# Engineering an antibody Fv against cathepsin L

The target was cathepsin L from *Geodia barretti*: MSGSVAVPTGDEKELQAAVASVGPVAVAVDGRNKAFRYYSSGVYDASRCSSSNIQHAMVVTGYGTFSGKDYWLVKNSWGSHWGMEGYILMSRNQYNQCGIATDASYPTL

The starting Fv, with VH and VL each numbered sequentially, was: VH: QVQLQQSGAELSKPGASVKMSCKASGYDMFMGRMHWIKQRPGQGLEWIGYITKFFDKIEYNQNFKDKATLTADKSSSTAYMELSSLTSEDSAVYYCARLKGPEDYWGQGTTLTVSS VL: DIQLTQSPSSLAVSAGDNVTMSCKSSQSLLDEDIEMENLAWYQQKPGQSPKLLIYWADDRESGVPDRFTGSGSGTDFTLTISRVQVEDLAIYYCHQFEYSSTFGGGTKLEIK

Every structure and binding effect described here was predicted by computation rather than measured.

## Step 1. VH G101Y and VL D33H/E98Y

VL Asp33 in CDR-L1 lay against target Trp78, VL Glu98 in CDR-L3 grazed target His81, and VH Gly101 in CDR-H3 had no lasting contact. Predicted affinity rose, and this variant replaced the starting design as the reference.

VL His33 added a hydrogen bond to Trp78 and VL Tyr98 packed against His81, while VH Tyr101 found no partner. Rings may suit these aromatic target residues better than carboxylates do, although no mutation was tested alone.

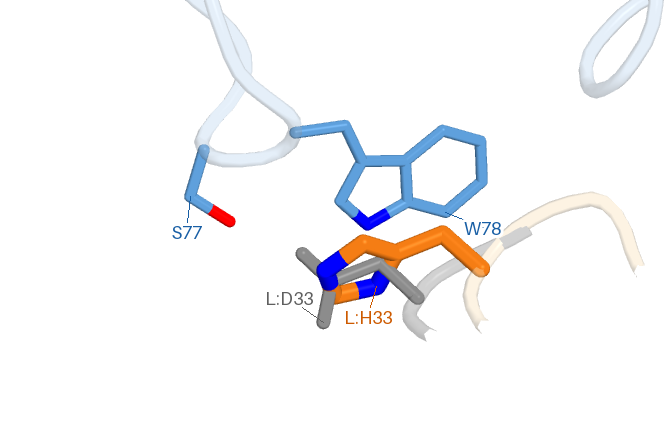
VL D33H beside target Ser77 and Trp78, with the old side chain gray, the new one orange and target residues blue. These views use one predicted model apiece and draw its polar contacts as dashes; the description keeps to bonds found in a majority of the models.

## Step 2. VH T52L and VL L29V/Y99N

VH Thr52 in CDR-H2 rested on target Glu85, whereas neither VL residue engaged the target. The mutations lowered predicted affinity and were discarded.

VH Leu52 still touched Glu85, but VL Tyr98 lost its packing with target His81. Replacing the neighbouring VL Tyr99 may have unsettled CDR-L3.

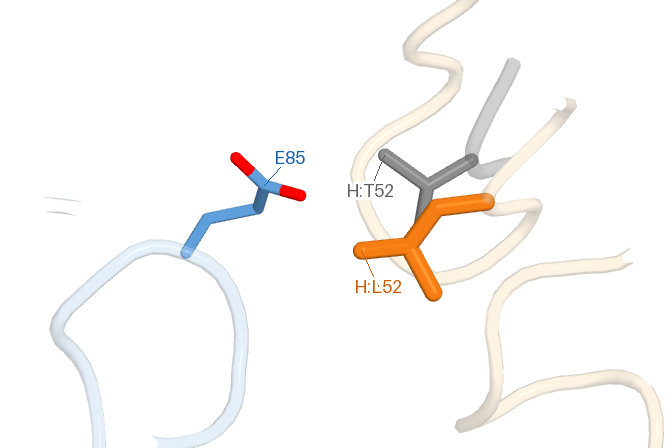
VH T52L beside target Glu85.

## Step 3. VH M31L/T52L and VL Y99N

Two of the previous mutations returned with a change at VH Met31, a CDR-H1 residue touching target Phe66, Met84 and Leu89. Predicted affinity fell, so the reference stood.

VH Leu31 kept those partners and added target Gly42, but VH Arg33 lost a hydrogen bond to the backbone of target Ser80. The recurrence of VH T52L and VL Y99N cast suspicion on that pair without separating them.

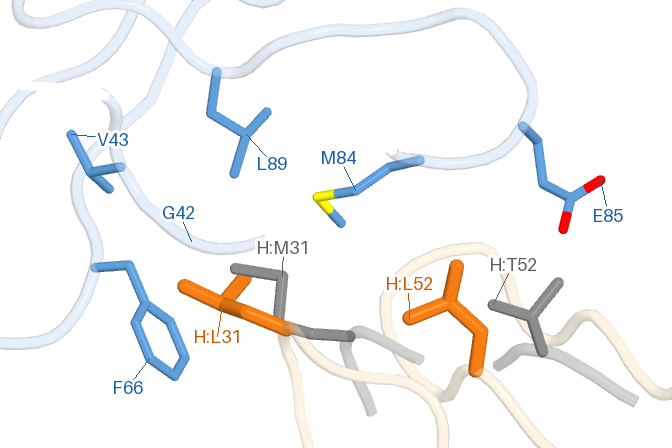
VH M31L/T52L with target Gly42, Phe66, Met84, Glu85 and Leu89.

## Step 4. VH Y50F/F54G/F55E

In CDR-H2, VH Tyr50 hydrogen-bonded to target Glu85. VH Phe54 covered target Met84 and Leu89, and VH Phe55 met target Leu73, Met84, Glu85 and Tyr87. Predicted affinity fell sharply, and the variant was dropped.

The complex could not be modelled reliably. Plausibly, the loss of a hydroxyl and two rings, together with a new negative charge near Glu85, undermined this loop's fit.

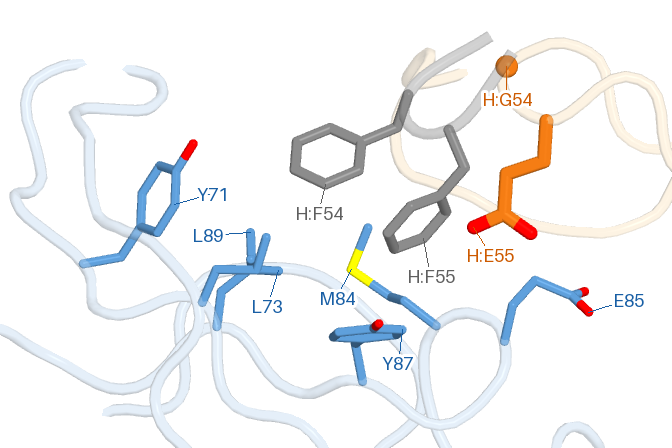
VH F54G/F55E with target Leu73, Met84, Glu85, Tyr87 and Leu89.

## Step 5. VH T52L/K57H and VL E35K

VH Thr52 and Lys57 both touched target Glu85, the lysine forming a salt bridge, while VL Glu35 brushed target Arg37. A rise in predicted affinity made this the new reference.

VH Leu52 reached target Met84 as well as Glu85, and VH His57 replaced the salt bridge with a hydrogen bond. VL Lys35 had no stable partner. Wider hydrophobic coverage may have helped, despite VH Glu59 now lying near the like-charged Glu85. With leucine accommodated here, VL Y99N became the likelier liability in steps 2 and 3.

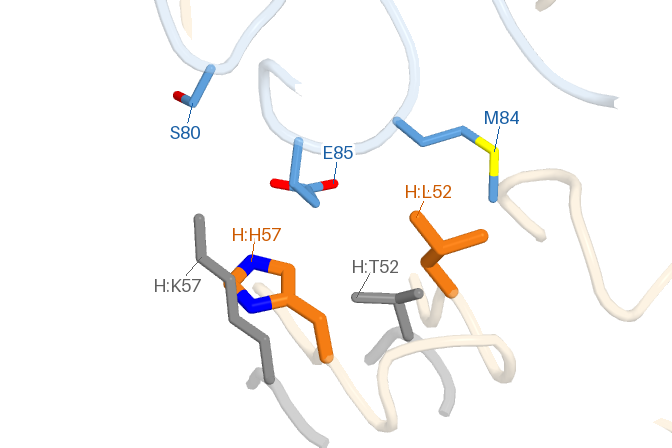
VH T52L/K57H with target Ser80, Met84 and Glu85.

## Step 6. VH H57K and VL I34L/F97D

VH His57 hydrogen-bonded to target Glu85, VL Ile34 leaned on target Arg37 and Trp78, and VL Phe97 skimmed target His81. The result was a steep fall in predicted affinity, and the reference was retained.

VH Lys57 restored the salt bridge, but VH Tyr50 and Leu52 lost some packing, and VL Leu34 exchanged Arg37 for target Trp82. A charge at VL position 97 might also have disturbed CDR-L3.

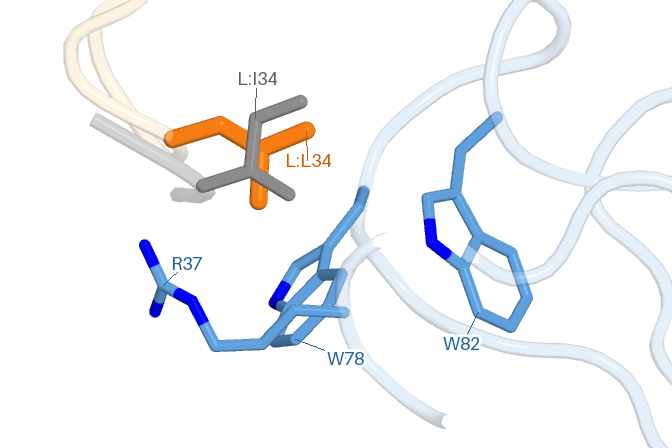
VL I34L with target Arg37, Trp78 and Trp82.

## Step 7. VH D28F/G32H/F54P

VH Asp28 touched target Phe66, VH Gly32 just reached target Ser41, and VH Phe54 spanned target Tyr71, Met84 and Leu89. Predicted affinity fell, and none of the mutations was kept.

VH Phe28 added contact with target Ser67, and VH His32 hydrogen-bonded to Ser41. VH Pro54, however, retained only Met84. The lost aromatic packing probably outweighed the new contacts.

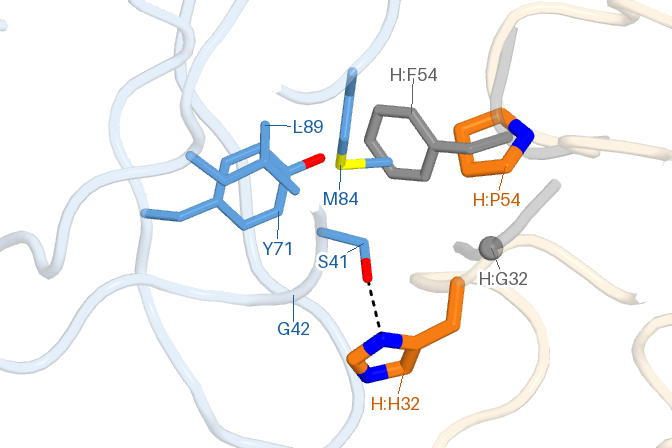
VH G32H/F54P with target Ser41, Tyr71, Met84 and Leu89.

## Step 8. VH D28A/F30W/F55V

VH Asp28 and Phe30 both met target Phe66, while VH Phe55 lay across target Leu73, Met84, Glu85 and Tyr87. This combination was rejected after a large fall in predicted affinity.

No dependable binding arrangement emerged. Valine may have been too short to replace the ring at VH position 55, though the CDR-H1 mutations could have contributed.

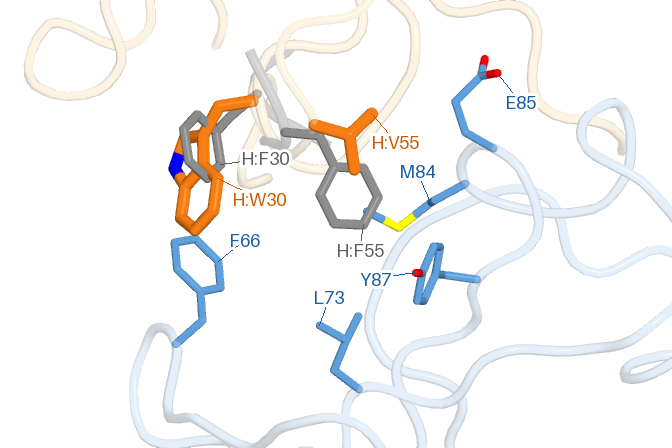
VH F30W/F55V with target Phe66, Leu73, Met84, Glu85 and Tyr87.

## Step 9. VH M31F and VL D31L/Y98M

VH Met31 sat among target Gly42, Phe66, Met84 and Leu89. VL Asp31 and Tyr98 both contacted target His81, the aspartate forming a hydrogen bond. Predicted affinity fell far below that of the reference, which remained in place.

VL Leu31 could not form that bond, and VL Met98 scarcely reached His81. VH Phe31 gained target Val43 but lost Met84. Either the looser hold on His81 or the rigid ring in place of flexible methionine could explain the fall.

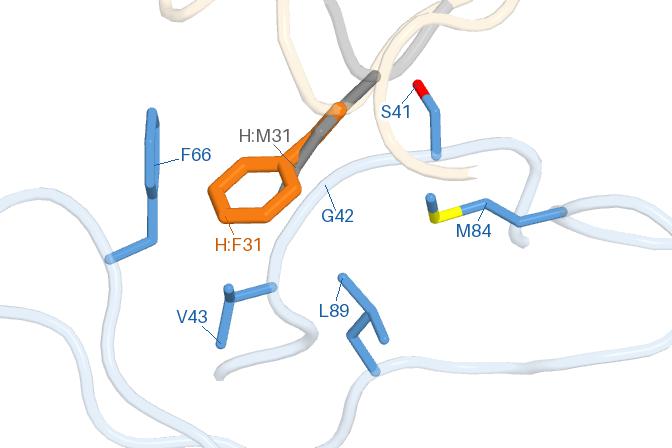
VH M31F with target Gly42, Val43, Phe66, Met84 and Leu89.

## Step 10. VH Y50R/L52P and VL I34K

VH Tyr50 hydrogen-bonded to target Glu85, VH Leu52 covered target Met84 and Glu85, and VL Ile34 touched target Arg37 and Trp78. Predicted affinity fell heavily, and the mutations were set aside.

The Fv's placement was too uncertain to assign contacts. Proline may have distorted CDR-H2, and VL Lys34 would have brought positive charge close to Arg37.

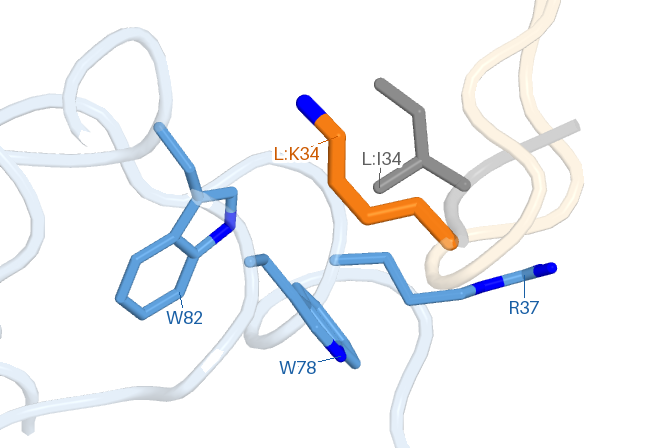
VL I34K with target Arg37, Trp78 and Trp82.

## Step 11. VH F30E and VL M36Q

VH Phe30 in CDR-H1 rested against target Phe66, and VL Met36 in CDR-L1 made only glancing contact with Tyr38 on a target helix. With this pair predicted affinity rose, giving a new reference.

VL Gln36 packed against Tyr38 and hydrogen-bonded to it, a natural role for an amide and a possible source of the gain. VH Glu30 still touched Phe66, which VH Phe54 now reached too, so the ring at VH position 30 appeared dispensable.

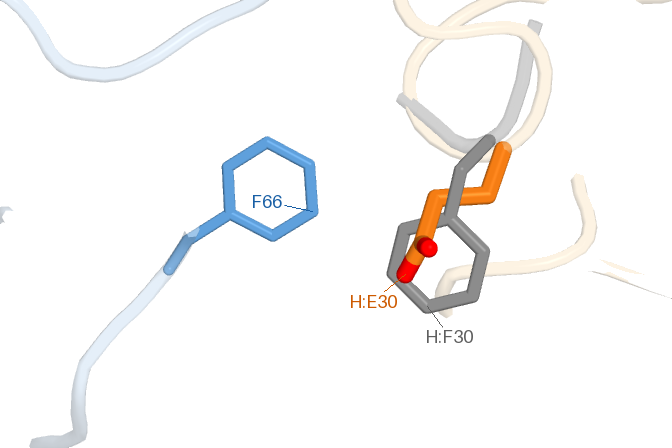
VH F30E beside target Phe66.

## Step 12. VH G32L/L99Q and VL F97G

None of these residues, in CDR-H1, CDR-H3 and CDR-L3 respectively, consistently touched the target. Predicted affinity held roughly level, and the reference was kept.

VH Leu32 gained contact with target Ser41, while VH Lys100 lost its hydrogen bond and packing with target Ser40. These changes may have cancelled out.

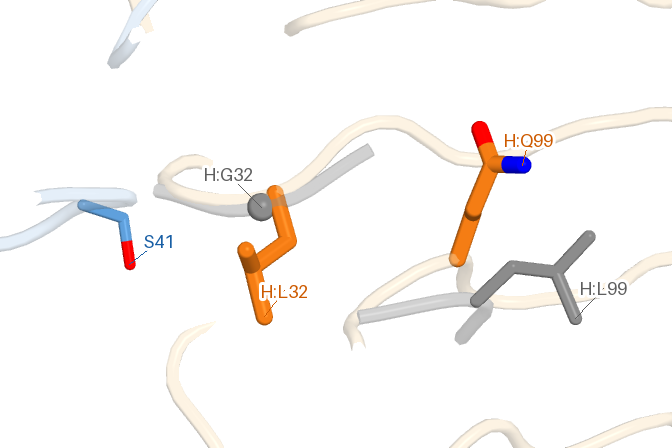
VH G32L/L99Q with target Ser41.

## Step 13. VH M31L and VL F97G

VH Met31 contacted target Gly42, Phe66, Met84 and Leu89, whereas VL Phe97 had no regular partner. Predicted affinity was essentially unchanged, and the pair was not adopted.

VH Leu31 kept only Phe66 and Met84, which apparently sufficed. Glycine again seemed tolerated at VL position 97, suggesting that loss of that ring alone did not explain step 6.

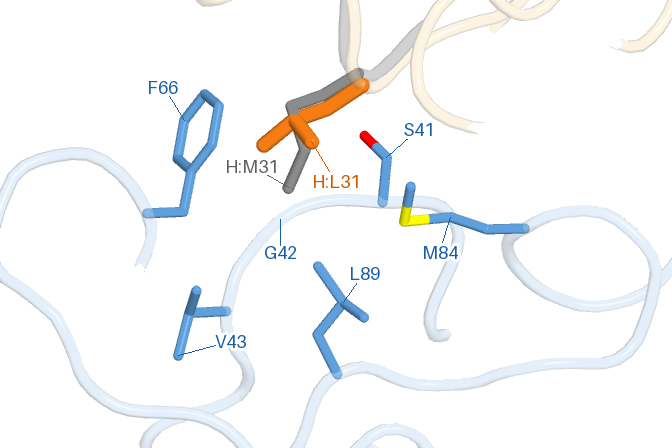
VH M31L with target Gly42, Phe66, Met84 and Leu89.

## Step 14. VH Y50L/L52M and VL I34K

VH Tyr50 hydrogen-bonded to target Glu85, VH Leu52 lay on target Met84 and Glu85, and VL Ile34 nestled among target Arg37, Tyr38 and Trp78. A large fall in predicted affinity left the reference in place.

VH Met52 preserved its position's contacts, but VH Leu50 no longer engaged Glu85 and VL Lys34 lost Trp78. As in step 10, VH Tyr50 and VL Ile34 were replaced together, so either or both may have mattered.

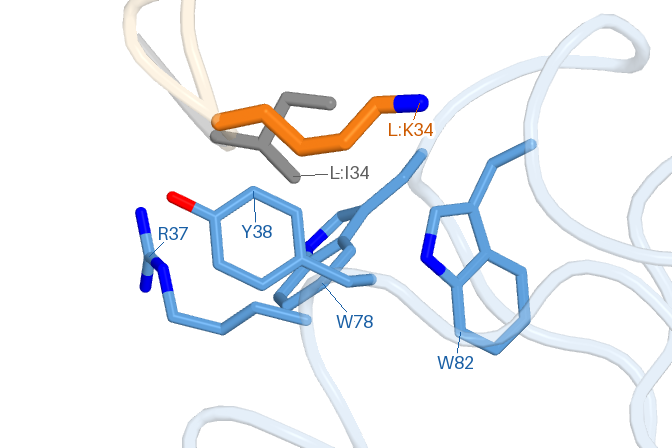
VL I34K with target Arg37, Tyr38, Trp78 and Trp82.

## Step 15. VH D28K/F54S

Both original residues touched target Phe66, and VH Phe54 also covered target Tyr71, Met84 and Leu89. Predicted affinity fell steeply, and the variant was discarded.

Modelling gave no trustworthy complex. A small, polar serine would cover this hydrophobic patch poorly, consistent with steps 4 and 7, although the charge reversal at VH position 28 could also have counted.

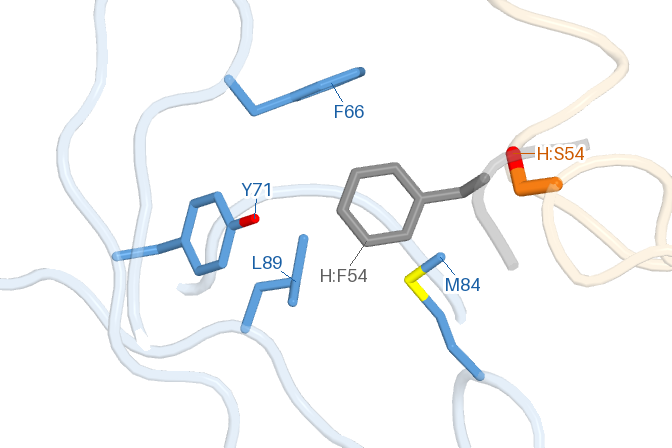
VH F54S with target Phe66, Tyr71, Met84 and Leu89.

## Step 16. VH F54W and VL I34W/Y98M

VH Phe54 occupied that same patch, VL Ile34 met target Arg37, Tyr38 and Trp78, and VL Tyr98 lay against target His81. The mutations sharply lowered predicted affinity and were not carried forward.

VH Trp54 kept all the phenylalanine's partners, so its contacts did not explain the fall. VL Trp34 lost Tyr38, VL Met98 only grazed His81, and VL Asp31 stopped packing there, pointing tentatively to the VL mutations.

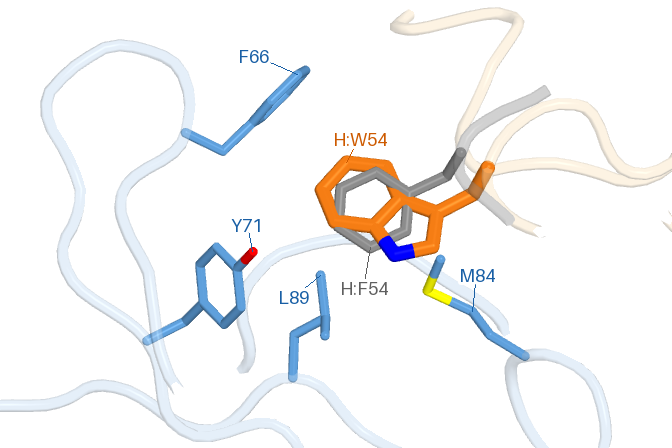
VH F54W with target Phe66, Tyr71, Met84 and Leu89.

## The final design

The best design came from step 11 and carried VH F30E/T52L/K57H/G101Y and VL D33H/E35K/M36Q/E98Y. Its predicted affinity was far above the starting design's, and its interface was modelled with confidence.

Its sequence was: VH: QVQLQQSGAELSKPGASVKMSCKASGYDMEMGRMHWIKQRPGQGLEWIGYILKFFDHIEYNQNFKDKATLTADKSSSTAYMELSSLTSEDSAVYYCARLKYPEDYWGQGTTLTVSS VL: DIQLTQSPSSLAVSAGDNVTMSCKSSQSLLDEHIKQENLAWYQQKPGQSPKLLIYWADDRESGVPDRFTGSGSGTDFTLTISRVQVEDLAIYYCHQFYYSSTFGGGTKLEIK

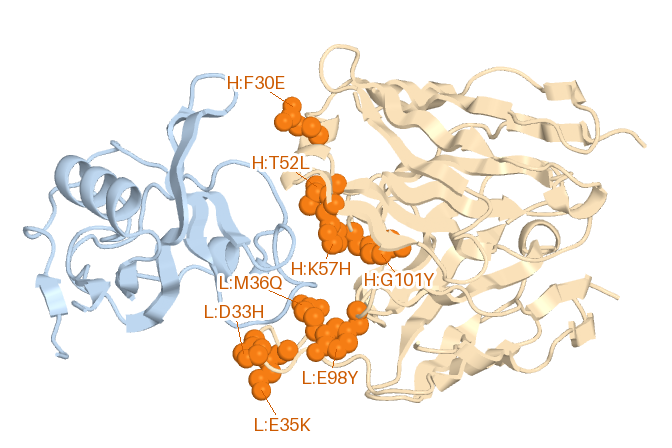
The final complex, with the target pale blue, the binder pale orange and side chains that differ from the start as orange spheres.

## What the target wants from a binder

Because mutations came in groups, preferences at single positions remain inferences. The predictions favoured phenylalanines at VH 54 and 55 over the target's hydrophobic surface of Phe66, Tyr71, Leu73, Met84, Tyr87 and Leu89, supported by methionine or leucine at VH 31 and leucine at VH 52. Target Glu85 was best served by a salt bridge from VH Arg33 and hydrogen bonds from VH Tyr50 and His57, while VH Lys100 bonded to target Ser40 and Ser41.

In VL, the predictions favoured Asp31 and Tyr98 around target His81, His33 and the aliphatic Ile34 against target Trp78, and the amide of Gln36 at target Tyr38.

They disfavoured combinations that removed the CDR-H2 rings or the VH Tyr50 hydroxyl, put lysine at VL 34 beside target Arg37, loosened the packing around target His81, or included VL Y99N or F97D. An added hydrogen bond or salt bridge did not rescue predicted affinity in variants that gave up this central packing.